The target is the bacterial large ribosomal subunit protein uL18.

Target sequence: MATARDRKRKKIRAKISGTSTRPRLSVFKSNTAIYAQLIDDEKASTLVSASGSDAGKVGQEIAKKAIAKKINKIVFDRGGYIYTGKILALAEGARKAGLKF

Starting minibinder sequence: SEEEEEEERRLLRKLRSFAQMIKEHRPSRRNIEEIFIGILENYEPRVWKKVFPGVSSKKEAFERFMRLISQ

All structures and binding outcomes described here were predicted by computer, not measured.

Trial 1 made the changes S17A and M21R in the binder's first helix. S17 had rested on the target's F28 and hydrogen-bonded through its backbone to Q37, while M21 had packed against target F28, Y35 and Q37. When these changes went into the binder, predicted affinity fell sharply from the starting baseline. The variant could not be placed reliably on the target. A charged arginine may have been a poor match for the aromatic surface under M21, although S17A could also have contributed.

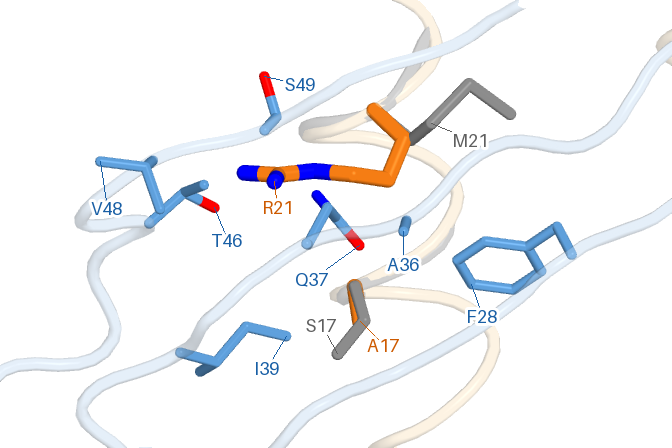
M21R and S17A, overlaid on the earlier design's pose near target F28 and Q37, with old side chains gray, new ones orange and target residues blue. These views use one predicted model apiece and draw its polar contacts as dashes; the description keeps to bonds found in a majority of the models.

Trial 2 combined E2R, R10N and N42Y. Binder E2 had no lasting contact, R10 had grazed target A14, and N42 had rested on target G80. Afterward, the binder showed a loss in predicted affinity relative to the baseline. R2 stayed free, N10 grazed target I16 and Y42 still lay on G80. The cost may have arisen elsewhere, since binder R13 lost its salt bridge to target D77 and binder H25 loosened its hold on target S49 and A50.

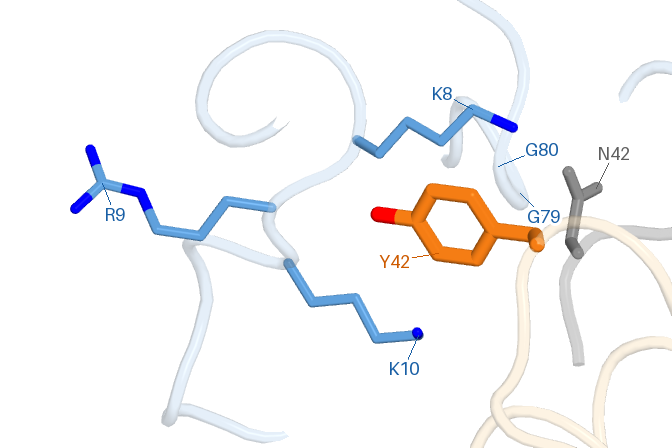
N42Y beside target G79 and G80.

Trial 3 introduced H25L and P27K. Binder H25 had packed on target Y35, S49, A50 and S51, hydrogen-bonding to both serines, and the loop residue P27 had also touched Y35. Here the changes greatly lowered predicted binding. L25 kept only Y35, K27 found no stable partner, and binder N31 let go of target S30 and T32. Leucine's side chain cannot form hydrogen bonds, and removing proline may have loosened the loop, so either change could have been responsible.

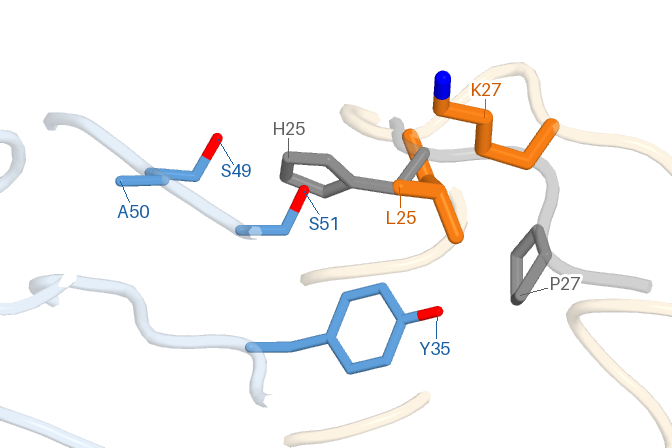
H25L and P27K near target Y35, S49, A50 and S51.

Trial 4 tested R13W alone. The binder's arginine had formed a salt bridge with target D77 and a hydrogen bond to the I16 backbone, while pressing against the similarly charged target R24. When tryptophan took its place, predicted affinity rose, and this variant became the baseline. W13 kept the backbone bond and packed on target K15, S17, R24 and D41. Broader packing and relief from charge repulsion probably outweighed the lost salt bridge.

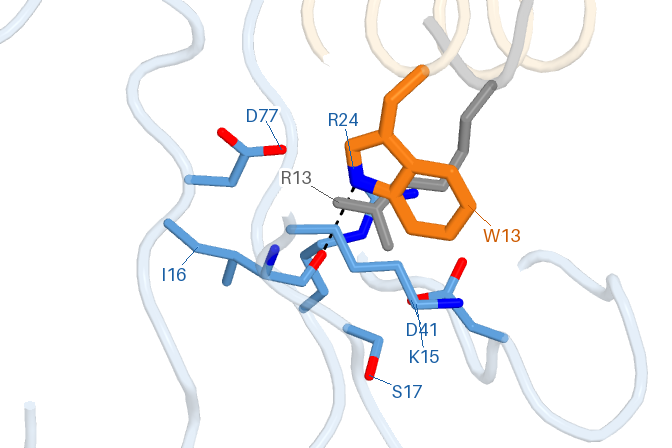
R13W among target K15, I16, S17, R24, D41 and D77.

Trial 5 made K14T, M21F and H25N. Binder K14 had bonded to the backbone of target V27 and G79 and packed on F28. M21 had covered target F28 and Y35, and H25 had held the stretch from S49 to S51. After these changes, modelled affinity was below the baseline's. F21 kept its aromatic neighbors and added target Q37, but T14 and N25 made only glancing contacts. These smaller side chains probably could not reach their old partners.

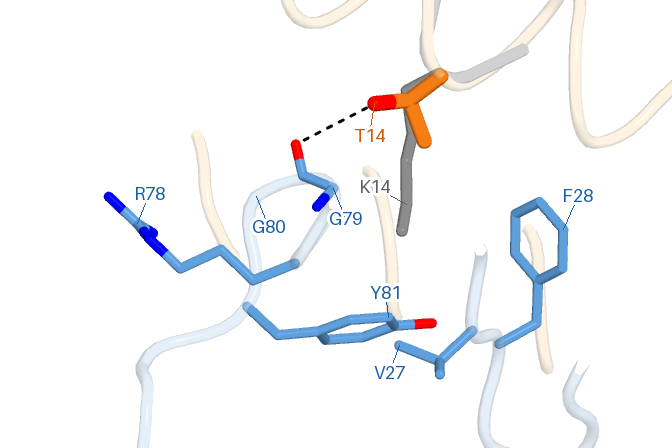
K14T near target V27, F28 and G79.

Trial 6 brought together W13F, K14R and M21W. Binder W13 had spread across target K15, S17, R24 and D41, K14 had bonded to the target backbone at V27 and G79, and M21 had lain on target F28 and Y35. Here predicted binding dropped steeply. F13 touched only target R24, R14 traded G79 for Y81, and W21 kept the aromatic contacts and added Q37. Phenylalanine is smaller than tryptophan and has no ring NH to bond with target I16, which may explain part of the drop, but no change was isolated.

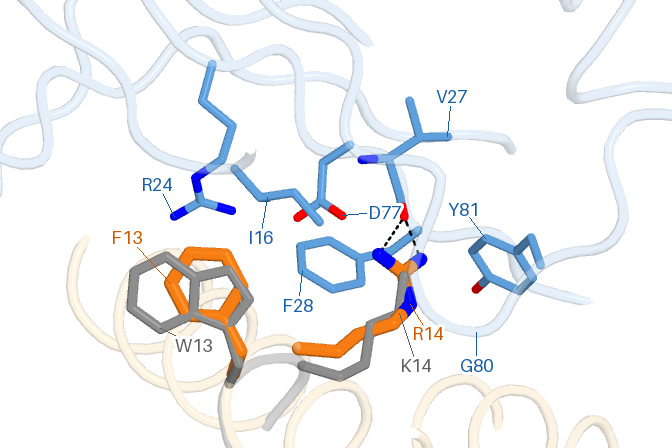
K14R and W13F near target I16, R24, V27, F28 and Y81.

Trial 7 tested S17D. The binder's serine had hydrogen-bonded to target R24, packed on F28 and made a backbone bond to Q37. When aspartate was put there, predicted affinity fell. D17 gained a salt bridge with target R24 and a bond to S26, but sat near the negative D77. Binder W13 also lost its hold on target I16 and S17. In this setting, repulsion and the disturbed tryptophan seem to have cost more than the salt bridge returned.

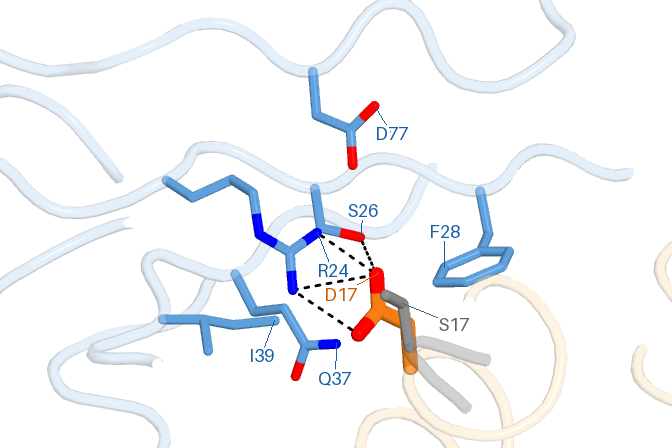
S17D among target R24, S26, F28 and D77.

Trial 8 made Q20D, at a binder glutamine that had packed on target I39. After this change, the binder showed a large loss in predicted affinity. D20 merely brushed target Q37, and binder W13, K14 and S17 each gave up contacts. A short, charged side chain probably suited the hydrophobic isoleucine poorly and unsettled the helix's fit.

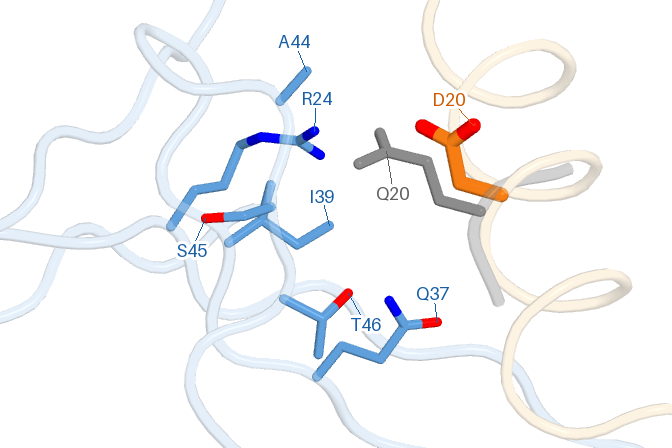
Q20D near target Q37 and I39.

Trial 9 paired E6N with N42Q. Binder E6 had only brushed target R13 and A14, and N42 now made little contact with target G80. Here predicted binding stayed about steady, and the baseline was kept. N6 had no lasting partner, while Q42 settled onto G80. These exchanges at the rim apparently mattered little.

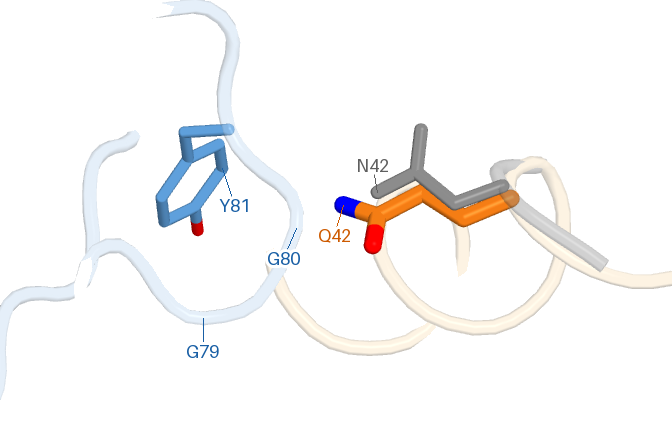
N42Q beside target G79, G80 and Y81.

Trial 10 combined E6I and K14R. Binder E6 had grazed target R13 and A14, while K14 had bonded to the backbone of target V27 and G79 and packed on F28. When both were put in, predicted affinity rose, giving a new baseline. I6 packed on target I12, and R14 kept the lysine's partners. The added hydrophobic contact may have helped, as may arginine's greater hydrogen-bonding capacity, but their shares could not be separated.

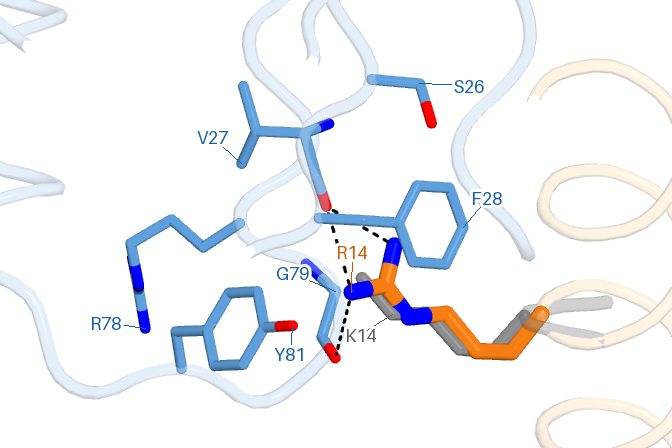
K14R near target V27, F28 and G79.

Trial 11 made R14K and R16Y. Binder R14 had held target V27, F28 and G79, while R16 had lightly touched target D41 and A44. After the changes, predicted affinity was lower than the baseline's. K14 kept the same partners, Y16 hydrogen-bonded to target D41, and binder Q20 moved from target I39 to the A44 backbone. These contacts did not clearly explain the decline.

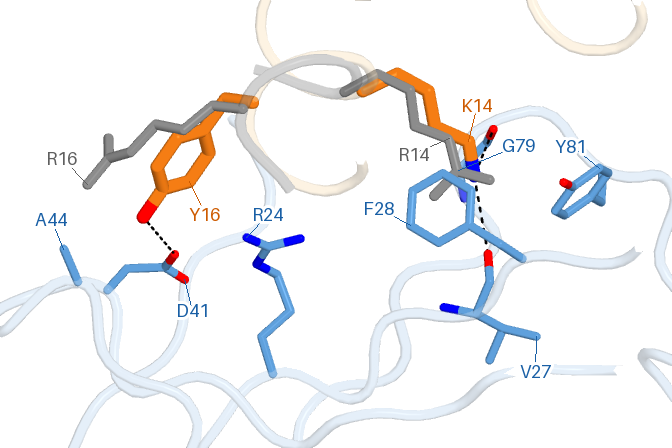
R14K and R16Y near target V27, F28, D41, A44 and G79.

Trial 12 introduced Q20G, M21K and E34D. Binder Q20 had packed on target I39, and M21 on target F28 and Y35. E34, in the second helix, had packed on target S30 and N31 and hydrogen-bonded to the latter. Here the changes severely lowered predicted binding, and no trustworthy pose emerged. Glycine can weaken a helix and aspartate has less reach than glutamate. As in trial 1, a positive charge at position 21 was also a plausible cause.

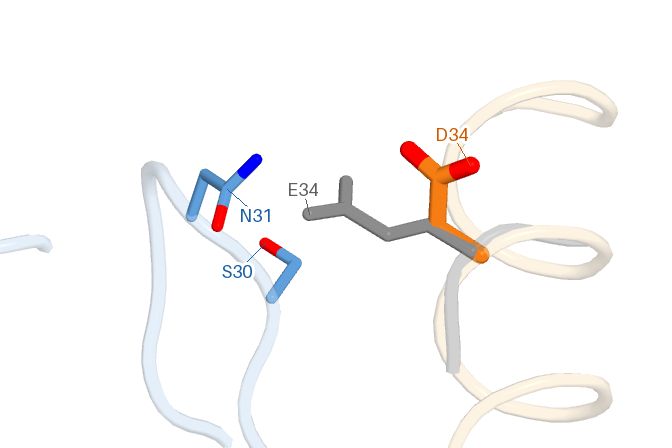
E34D, overlaid on the earlier design's pose, beside target S30 and N31.

Trial 13 tried S17D on the baseline that now carried I6 and R14. The serine had still contacted target R24, F28 and Q37. When aspartate went in this time, predicted affinity roughly held, and the baseline stood. D17 again paired with target R24 near D77, while binder W13 slipped from target I16, S17 and R24. Fresh contacts from binder M21 to target Q37 and binder E24 to target T46 may have helped balance the trade.

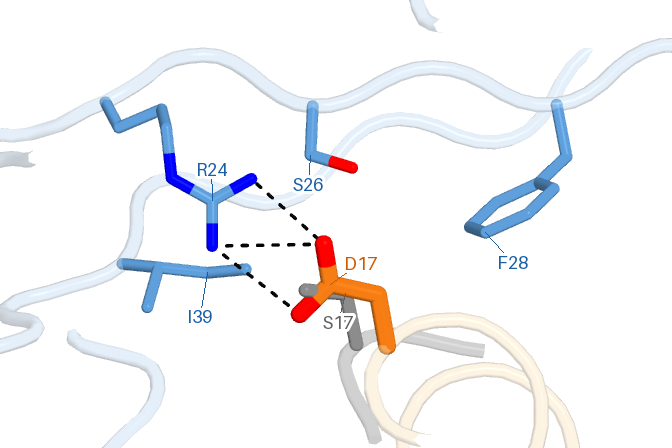
S17D near target R24, S26, F28 and I39.

Trial 14 combined S17D with P45E. Binder S17 had the same partners as before, and P45, in the third helix, had no regular contact. Afterward, predicted affinity was about level with the baseline, which was retained. E45 stayed clear of the target. D17 formed its salt bridge, but binder W13 again lost target I16 and S17, suggesting that this aspartate and tryptophan were awkward neighbors.

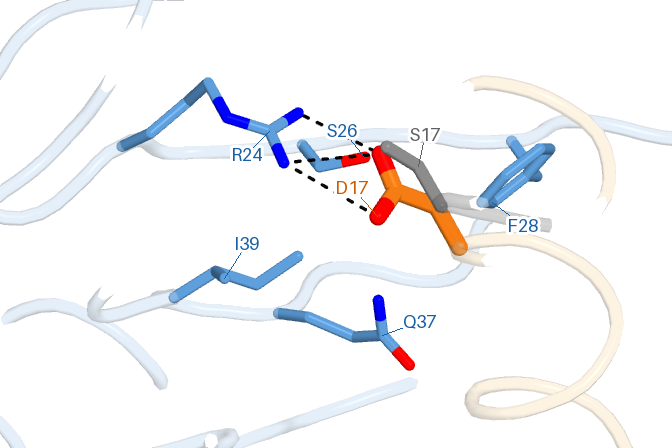
S17D near target R24, F28 and Q37.

Trial 15 made W13R, S17D and E24R. Binder W13 had packed around target R24 and D41 and bonded to I16, S17 had contacted target R24, F28 and Q37, and E24 had touched target T46 and S49. Here the changes raised predicted binding, and all were carried forward. Binder R13 kept the I16 bond and formed salt bridges with target D41 and D77, despite lying near positive K15 and R24. D17 paired with target R24 and added packing on I39, while binder R24 retained target T46 and S49. Binder Q20 left I39 to bond with the target's A44 backbone. The opposite charges at binder positions 13 and 17 may have eased each other's repulsion from the target, although E24R could share the credit.

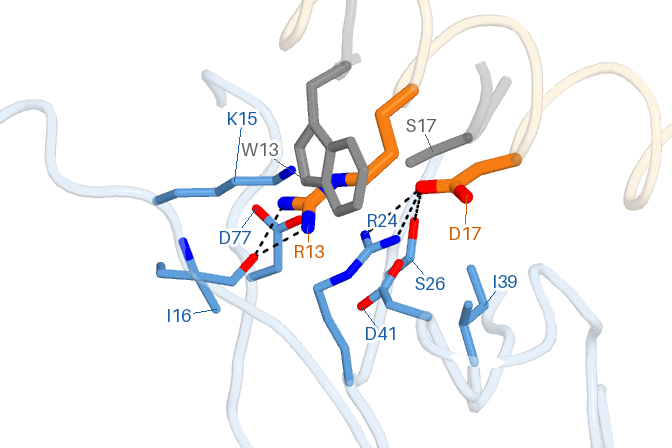
W13R and S17D among target I16, R24, D41 and D77.

Trial 16 tested R16K. The binder's arginine now formed a salt bridge with target D41 and packed on A44, close to the positive target R24. When lysine replaced it, predicted affinity held about level, so the baseline remained. K16 only grazed A44. Losing attraction and repulsion together may have left little net effect.

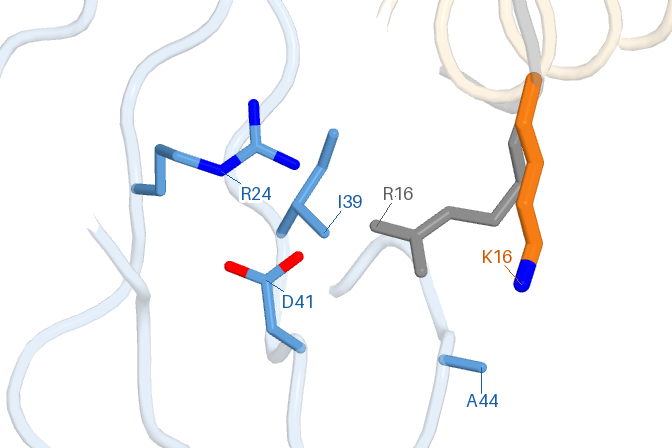
R16K near target R24, D41 and A44.

Trial 17 made N31S, at a binder asparagine that had hydrogen-bonded to target S30 and T32. After the change, the binder showed near parity in predicted affinity, and the baseline was unchanged. S31 only skimmed both residues, suggesting that these loop hydrogen bonds contributed little.

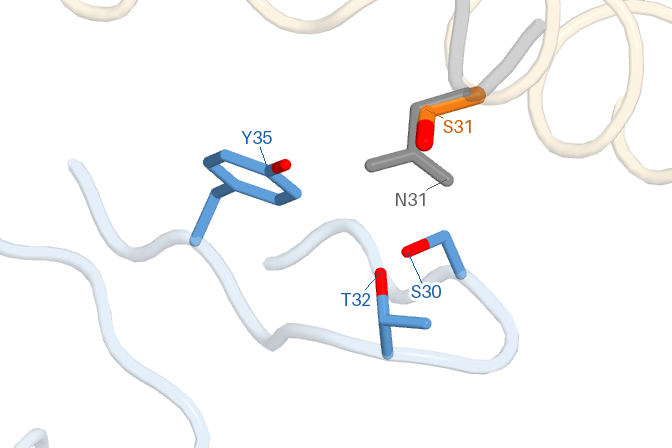
N31S near target S30, T32 and Y35.

The best design came from trial 15, with a confidently modelled interface and far better predicted binding than the start. It carried E6I, K14R, S17D and E24R, with position 13 back at its original arginine.

Final sequence: SEEEEIEERRLLRRLRDFAQMIKRHRPSRRNIEEIFIGILENYEPRVWKKVFPGVSSKKEAFERFMRLISQ

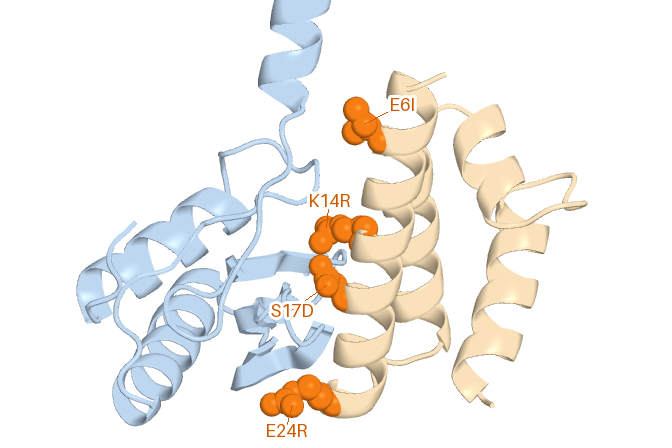
The final complex, with the target pale blue, the binder pale orange and side chains that differ from the start as orange spheres.

The predictions favor a binder that covers the target's F28 and Y35 with hydrophobic side chains, here M21, F18, P27, I35 and I39, the last four never tested alone. Along the first helix, they favor a long hydrogen-bond donor at position 14 to reach the target backbone at V27 and G79, glutamine at 20 near target I39, A44 and T46, and histidine at 25 against target S49 to S51.

The target's charged patch of R24, D41 and D77 is best considered as a whole. With serine at binder position 17, the predictions preferred tryptophan at 13, while the best design paired R13 with D17, alongside arginine at 24. Binder positions 16, 31 and 45 appeared tolerant of the changes K16, S31 and E45. The predictions argue against aspartate at 20 and, less directly because those changes came in groups, against positive charge at 21, a short side chain at 14, phenylalanine at 13 and replacing the histidine at 25.